User: The target is a MarR family transcriptional regulator from Actinomycetes, possibly just one domain of it: MRIARLVRADSSAEIAPHLYSVLTQLEHQPRTATQLADRDRVSGPAMTRTINALQRLDYVSRSADPDDGRHVIVSLTPEGAKTLRRVKRNRDAWMASRLEKLSDQELTVLAEAARILHKIQEE

The starting binder is a nanobody: QVQLVESGGGLVQAGGSLRLSCAASGRTSGILQMGWFRQAPGKERDIVAAINWETGRTYYADSVKGRFTISRDNAKNTVYLQMNSLKPEDTAVYYCNAIVDDEDTGDEYVSWGQGTQVTVSS

Folding the sequences together gives this model.
């Protein structure tokens, strides 16, 4: 989709999409490397490389899972959380500026499309 | 696996120093991070310090910043904890751990040492 590609190009200039995906998964809770890999549909080794890159950037940390000390849990660092909020804010500002240029009719169509998409995704 | 053996614990007077060592053996090529935790009687096991194996970046709990120093010797697969200006509240069993990438399965896991007692008397 051309709009989605434009949004990603403008709002994610500092963070590659696969790094951003992991940060968003960690926004509200820590997760194991296996949970991250499963959700992103990548292999364990691929996720380990992604987590290593994020750790080098100081965006995530690894620790022993307090509930099962044999498992590794991954969490956002303060810098990772700060970066995630900034990237999301930039994306939202870009989208808002684009939406301001739409006609009332175009906004109505877009709102109806969003409603229909939400209905399809109903969980 | 990775096996971890701690050494260097003991009894020391307040204000004194100790140096803990933790040697890793076995399949050590997958080590991503090593660290020290401690557990005082009746308390949970808490992080003390950690060091990223690739970059050397360190983390310290606030209670030990400026007094403790974690370091590594990658050639010996050994992590150290230099503990200075020791206080009675530092009394605990100190555990070494390693976060390891299991190259055969692609999973990550934590390995723990058996612990070494540090006792700080007044």
């Amino acid at each position: 989709m051309r709009i989605a590609r434009l949004v990603r190009a403008d709002s994610s200039a500092e963070i590659a999409p696969h790094l951003y995906s992991v940060l968003t998964q960690l926004e509200h809770q820590p997760r194991t490397a296996t949970q991250l890999a499963d959700r992103d549909r990548v292999s364990g080794p691929a996720m380990t490389r992604t987590i290593n890159a994020l750790q080098r950037l100081d965006y995530v940390s690894r620790s022993a899972d307090p509930d099962d000390g044999r498992h590794v849990i991954v969490s956002l660092t303060p810098e990772g959380a700060k970066t995630l909020r900034r990237v999301k804010r930039n994306r939202d500002a870009w989208m808002a500026s684009r939406l301001e240029k739409l006609s009332d009719q175009e906004l109505t169509v877009l709102a109806e499309a969003a409603r229909i998409l939400h209905k399809i995704q109903e969980e | 696996q990775v096996q971890l053996v701690e050494s260097g614990g003991g009894l020391v007077q307040a204000g004194g120093s100790l140096r803990l060592s933790c040697a890793a053996s076995g399949r050590t090529s997958g080590i991503l991070q090593m660290g020290w935790f401690r557990q005082a009687p009746g308390k949970e096991r808490d992080i003390v310090a950690a060091i990223n194996w690739e970059t050397g970046r360190t983390y310290y709990a606030d209670s030990v910043k400026g007094r403790f120093t974690i370091s590594r010797d990658n050639a010996k697969n050994t992590v150290y904890l230099q503990m200075n200006s020791l206080k009675p509240e530092d009394t605990a069993v100190y555990y070494c751990n390693a976060i390891v990438d299991d190259e055969d399965t692609g999973d990550e896991y934590v390995s723990w040492g058996q612990g070494t007692q540090v006792t700080v008397s007044s």

Where does it sit?

Expert: It covers a site made of helical residues such as target T48, Q55 and R56, strand residues R62 to A64 and V72, and a loop containing G69 to H71. CDR1 lies by R62, CDR2 by Q55 and R56, and CDR3 along the strands and loop. Numbering is sequential along each chain, rather than by an antibody scheme. All structures and binding effects here are computed estimates that experiments would have to confirm.

Each variant is compared with the parent, the best design up to that point. Mutations are always in the binder.

User: What does L32Y in CDR1 do?

Expert: Predicted binding is greatly reduced. Binder L32 rests against target R62, and with tyrosine there is no reliable model of the complex. The larger ring may not fit, so leucine stays.

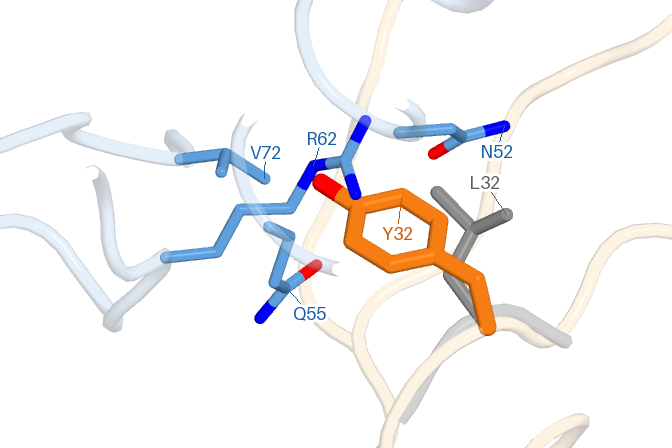
L32Y overlaid on the parent's pose near target N52, Q55, R62 and V72, with the old side chain gray, the new one orange and target residues blue. Dashes in these pictures mark polar contacts in a single prediction; the text goes by what most predictions agree on, which may be fewer bonds.

User: What about Q33Y in CDR1 with E108Y in CDR3?

Expert: The pair sharply reduces predicted binding and is dropped. In the parent, Q33 hydrogen-bonds to target Q55 and the backbone of R62. Binder E108 forms a salt bridge with target R62, hydrogen-bonds to T48 and lies against V72. The variant has no dependable pose. Losing the charge pair or adding bulk could be responsible, but the two mutations cannot be separated.

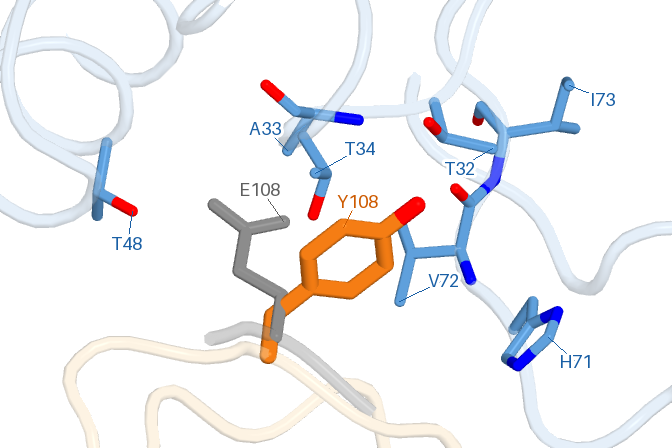
E108Y placed on the parent's pose, with target A33, T34, T48 and V72 among the residues drawn.

User: And Q33D alone?

Expert: Predicted binding is again much reduced, and the binder's placement becomes uncertain. Aspartate is shorter than glutamine and lacks its hydrogen-donating amide, so it probably cannot reproduce the bonds to target Q55 and the R62 backbone.

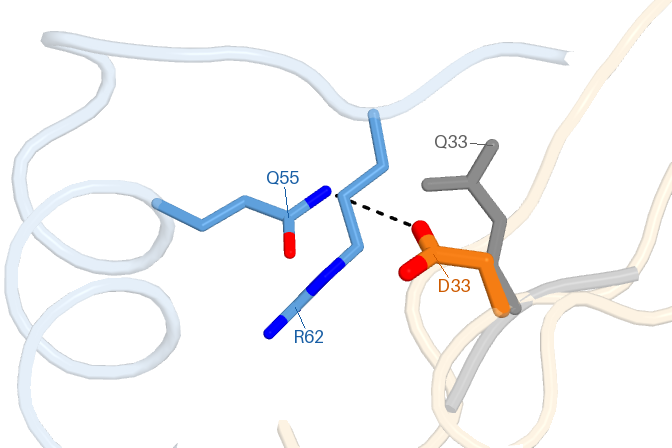
Q33D beside target Q55 and R62.

User: How does Q33H compare with the parent?

Expert: It also brings a large reduction in predicted binding, with no trustworthy pose. Histidine can donate and accept hydrogen bonds, but its rigid ring may present them at the wrong angles for target Q55 and R62. Glutamine's reach and flexibility seem to matter, and it is kept.

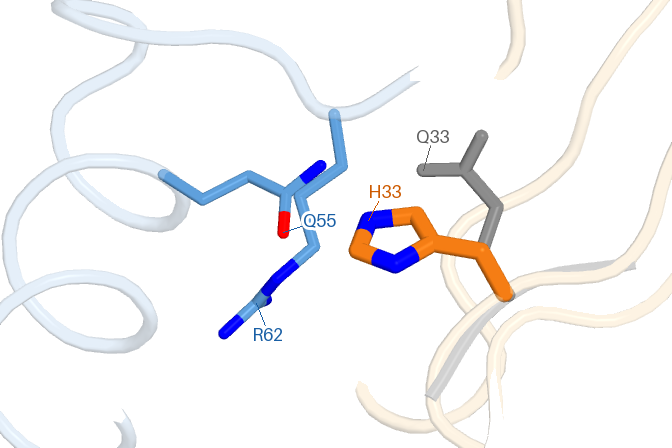
Q33H overlaid on the parent's pose next to target Q55 and R62.

User: What happens with E54Y and R57Q in CDR2?

Expert: Predicted binding is strongly reduced, so neither is carried forward. Binder E54 normally makes a salt bridge with target R56, while binder R57 hydrogen-bonds to the backbone of target Q55 and R56 and leans on D58. The variant cannot be placed with confidence. Removing both charges plausibly spoils the match to this patch, though each mutation's share is unknown.

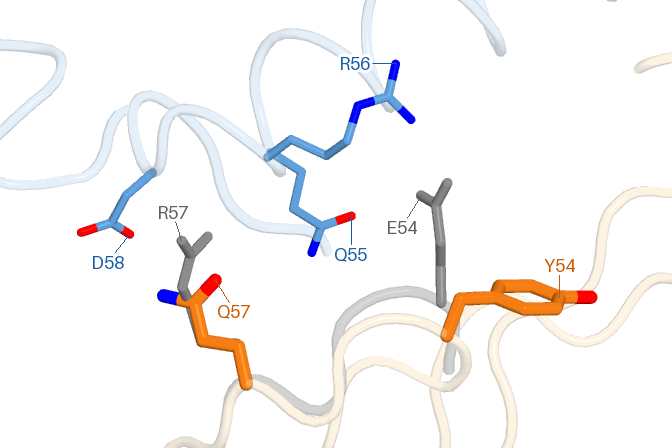
E54Y and R57Q on the parent's pose, with target Q55, R56 and D58.

User: What does G106L in CDR3 give?

Expert: Predicted binding is essentially unchanged. The glycine only grazes target G44, P45 and T48. Leucine settles against P45, and binder D107 picks up a hydrogen bond to target T34. There is evidently room in the model, but the added contacts bring no clear benefit, and the parent stands.

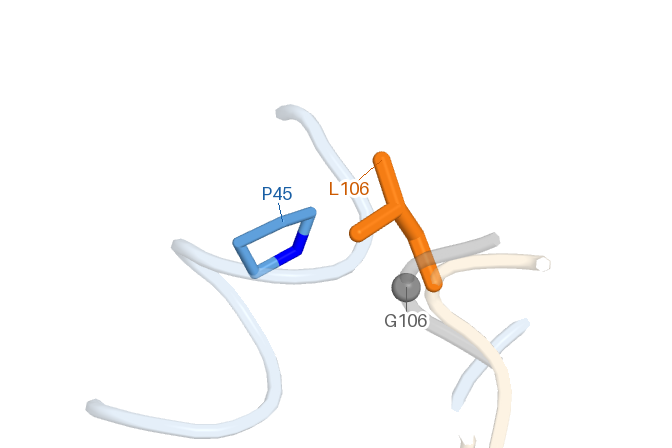
G106L next to target P45.

User: And R57F in CDR2?

Expert: This reduces predicted binding and leaves the pose in doubt. Phenylalanine offers bulk, but it cannot make arginine's side-chain hydrogen bonds to the backbone of target Q55 and R56, or complement the negative charge of D58. That suggests the position needs polar chemistry, and arginine remains.

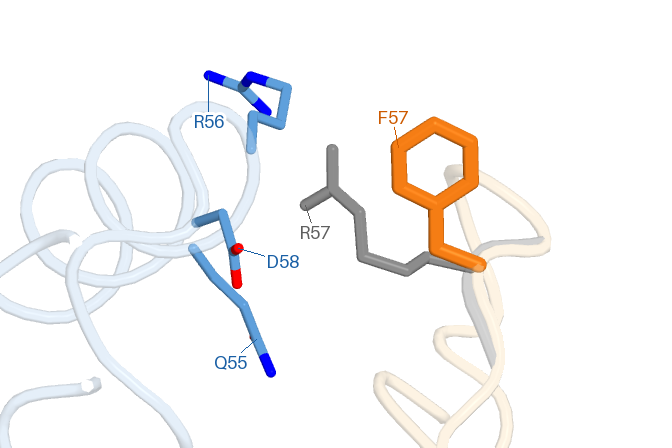
R57F overlaid on the parent's pose near target Q55, R56 and D58.

User: How does V110D in CDR3 fare?

Expert: Predicted binding is heavily reduced, so valine is retained. Binder V110 nestles against target A64, R70 and V72, and its backbone hydrogen-bonds to that of R70. No convincing pose emerges with aspartate. Despite the nearby arginine, a charge is probably costly to bury against alanine and valine.

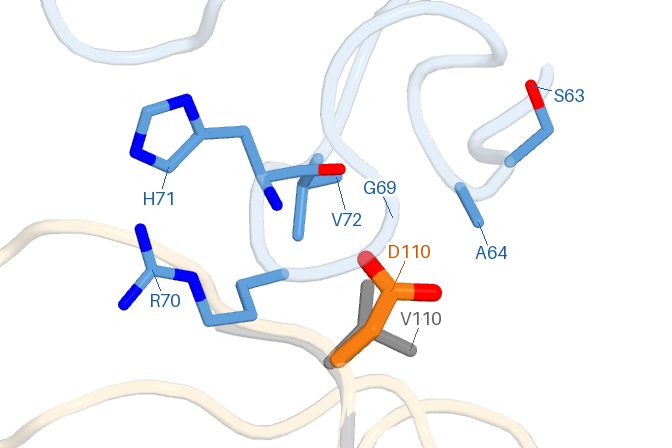
V110D on the parent's pose among target S63, A64, G69, R70, H71 and V72.

User: What about N52E in CDR2?

Expert: Predicted binding is greatly improved, and this variant becomes the parent. Binder N52 hydrogen-bonds to target Q55, whereas the longer glutamate lies against that residue. Its negative charge may suit a site containing R56 and R62, but the contacts alone do not explain so large a gain.

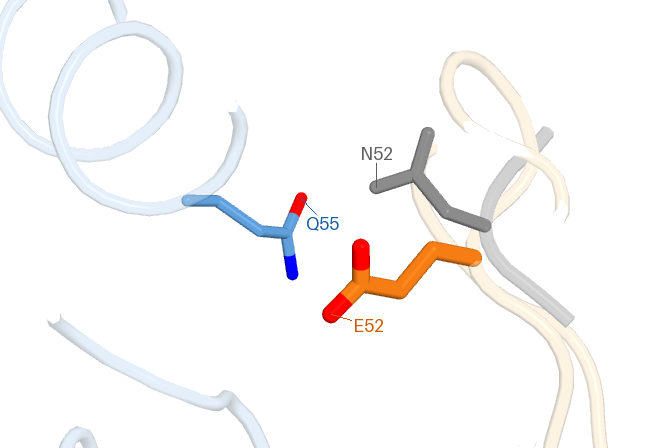
N52E beside target Q55.

User: What comes of L32F in CDR1 with G106A in CDR3?

Expert: Together they reduce predicted binding a great deal, and both are discarded. In this parent, binder L32 only brushes target N52 and R62, and binder G106 makes glancing contact with target G44, P45 and T48. The variant yields no reliable pose. The earlier results with L32Y and G106L make the aromatic ring the likelier cause, though neither new mutation is tested alone.

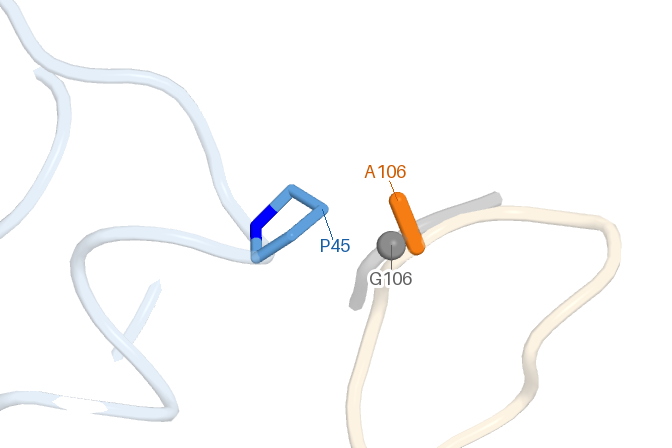
G106A near target P45.

User: And E54D in CDR2?

Expert: Predicted binding is reduced. Binder E54 both lies along target R56 and forms a salt bridge with it. Aspartate preserves the bridge but loses the packing. Glutamate's extra methylene therefore seems useful beyond its charge, and E54 stays.

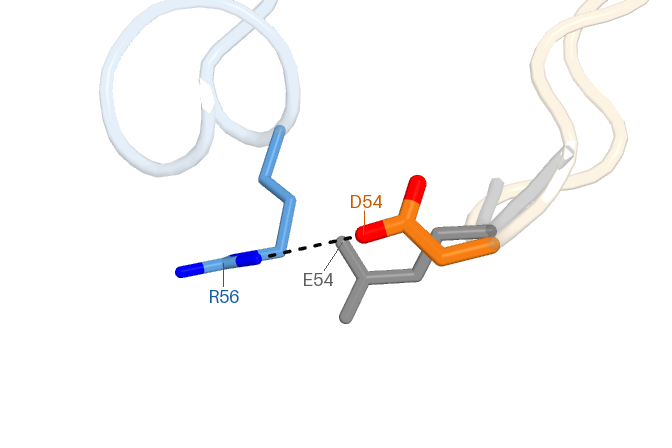
E54D next to target R56.

User: What do I99L and E108I in CDR3 do together?

Expert: The result is much reduced predicted binding, and the parent is kept. Binder I99 sits against target R62, S63 and V72. Binder E108 touches target A33 and V72, hydrogen-bonds to T48 and pairs its charge with R62. The variant's pose is unresolved. Isoleucine cannot replace those polar interactions, which makes E108I a suspect, but this pair alone cannot settle it.

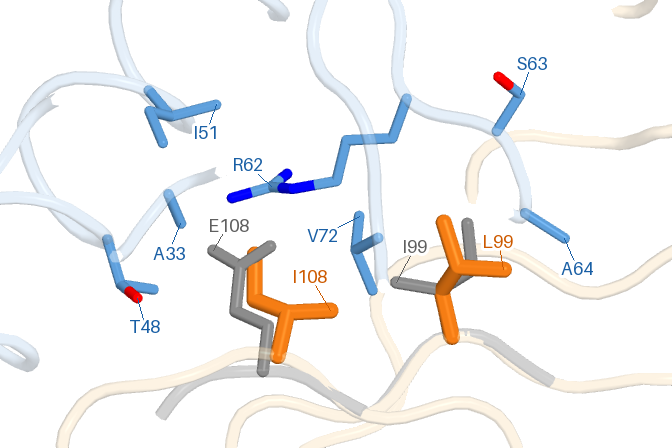
I99L and E108I overlaid on the parent's pose, with target residues including A33, T48, R62, S63 and V72.

User: How about D101V and D107E, both in CDR3?

Expert: Predicted binding is improved, and both mutations pass into the new parent. Binder residue 101 only skims target T48 before and after, while residue 107 goes from a faint contact with target T34 to no lasting one. Binder V110 gains packing on target G69 but loses it on V72, and binder Q33 loses its hydrogen bond to target Q55. These shifts do not explain the gain, and neither mutation can be credited alone.

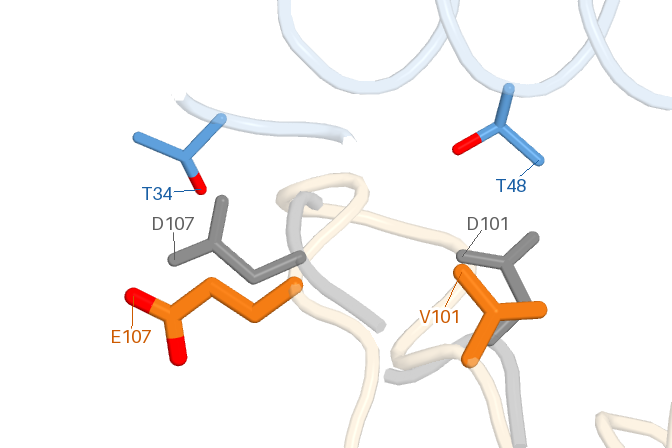
D101V and D107E with target T34 and T48.

User: What happens with E52H in CDR2 and V101P in CDR3?

Expert: They reduce predicted binding, so neither is adopted. In this parent, E52 both packs against target Q55 and hydrogen-bonds to it, and histidine does the same. Proline loses valine's light touch on target T48, while binder Q33 regains its bond to Q55. The contacts give no clear reason for the decline. The lost negative charge or proline's constraint on the loop could contribute.

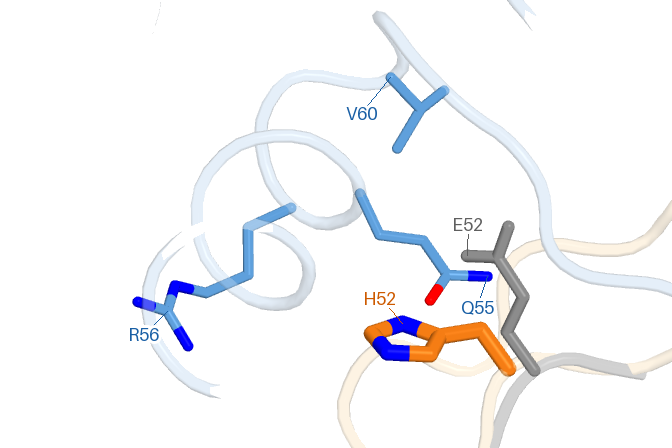
E52H near target Q55, R56 and V60.

User: And I99L by itself?

Expert: It improves predicted binding and becomes the parent. Leucine meets target R62, S63 and V72, just as isoleucine does. Binder V110 adds packing on target H71, while binder E52 loses its hydrogen bond to target Q55. Moving the side chain's branch point may give a better fit. The result also points to E108I as the problem in the earlier pair, although the parent differs.

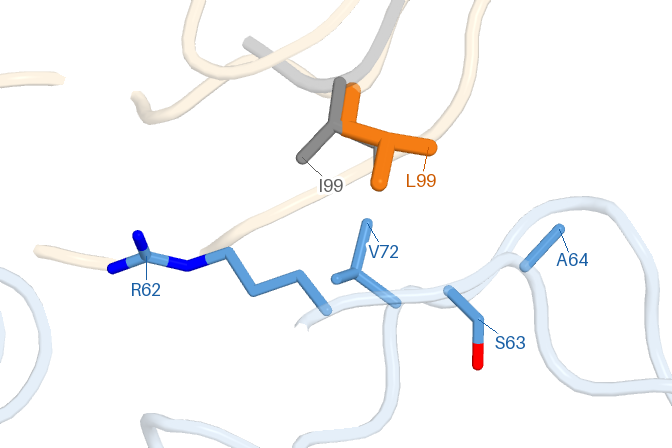
I99L with target R62, S63, A64 and V72.

User: Which design is best overall?

Expert: The one carrying N52E, I99L, D101V and D107E. Its predicted binding is greatly improved over the start, and its interface is modelled with confidence.

Its sequence is: QVQLVESGGGLVQAGGSLRLSCAASGRTSGILQMGWFRQAPGKERDIVAAIEWETGRTYYADSVKGRFTISRDNAKNTVYLQMNSLKPEDTAVYYCNALVVDEDTGEEYVSWGQGTQVTVSS

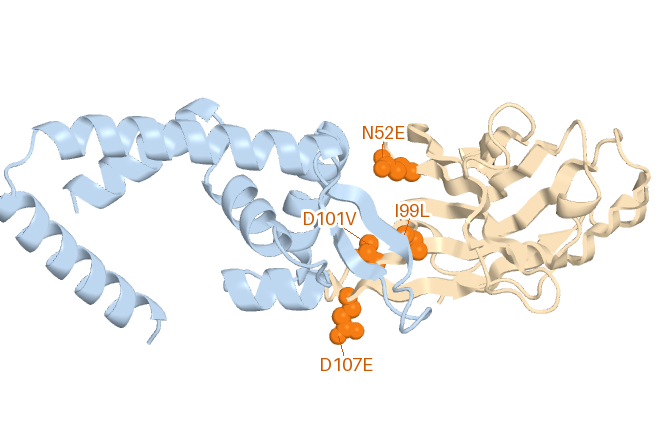
The whole final complex, with the target pale blue, the binder pale orange and side chains that differ from the start as orange spheres.

User: What does this target want from a binder?

Expert: Around target R62, the predictions favor binder Q33 bonding to the backbone, E108 supplying a salt bridge, and leucines at 32 and 99 packing alongside. At target Q55, R56 and D58, they favor long, charged side chains: binder E52 against Q55, E54 paired with R56, and R57 reaching the Q55 backbone and D58. The loop from target G69 to H71 suits nonpolar binder V110, with backbone bonding to R70 and a hydrogen bond from framework W112 to G69. Binder V101 and E107 are favored as a pair, though they contribute little direct contact.

The predictions argue against aromatic rings at binder positions 32 and 57, replacing Q33, shortening E54 or putting aspartate at 110. Removing the charge at 108 also looks unfavorable, though it is only tested alongside other mutations.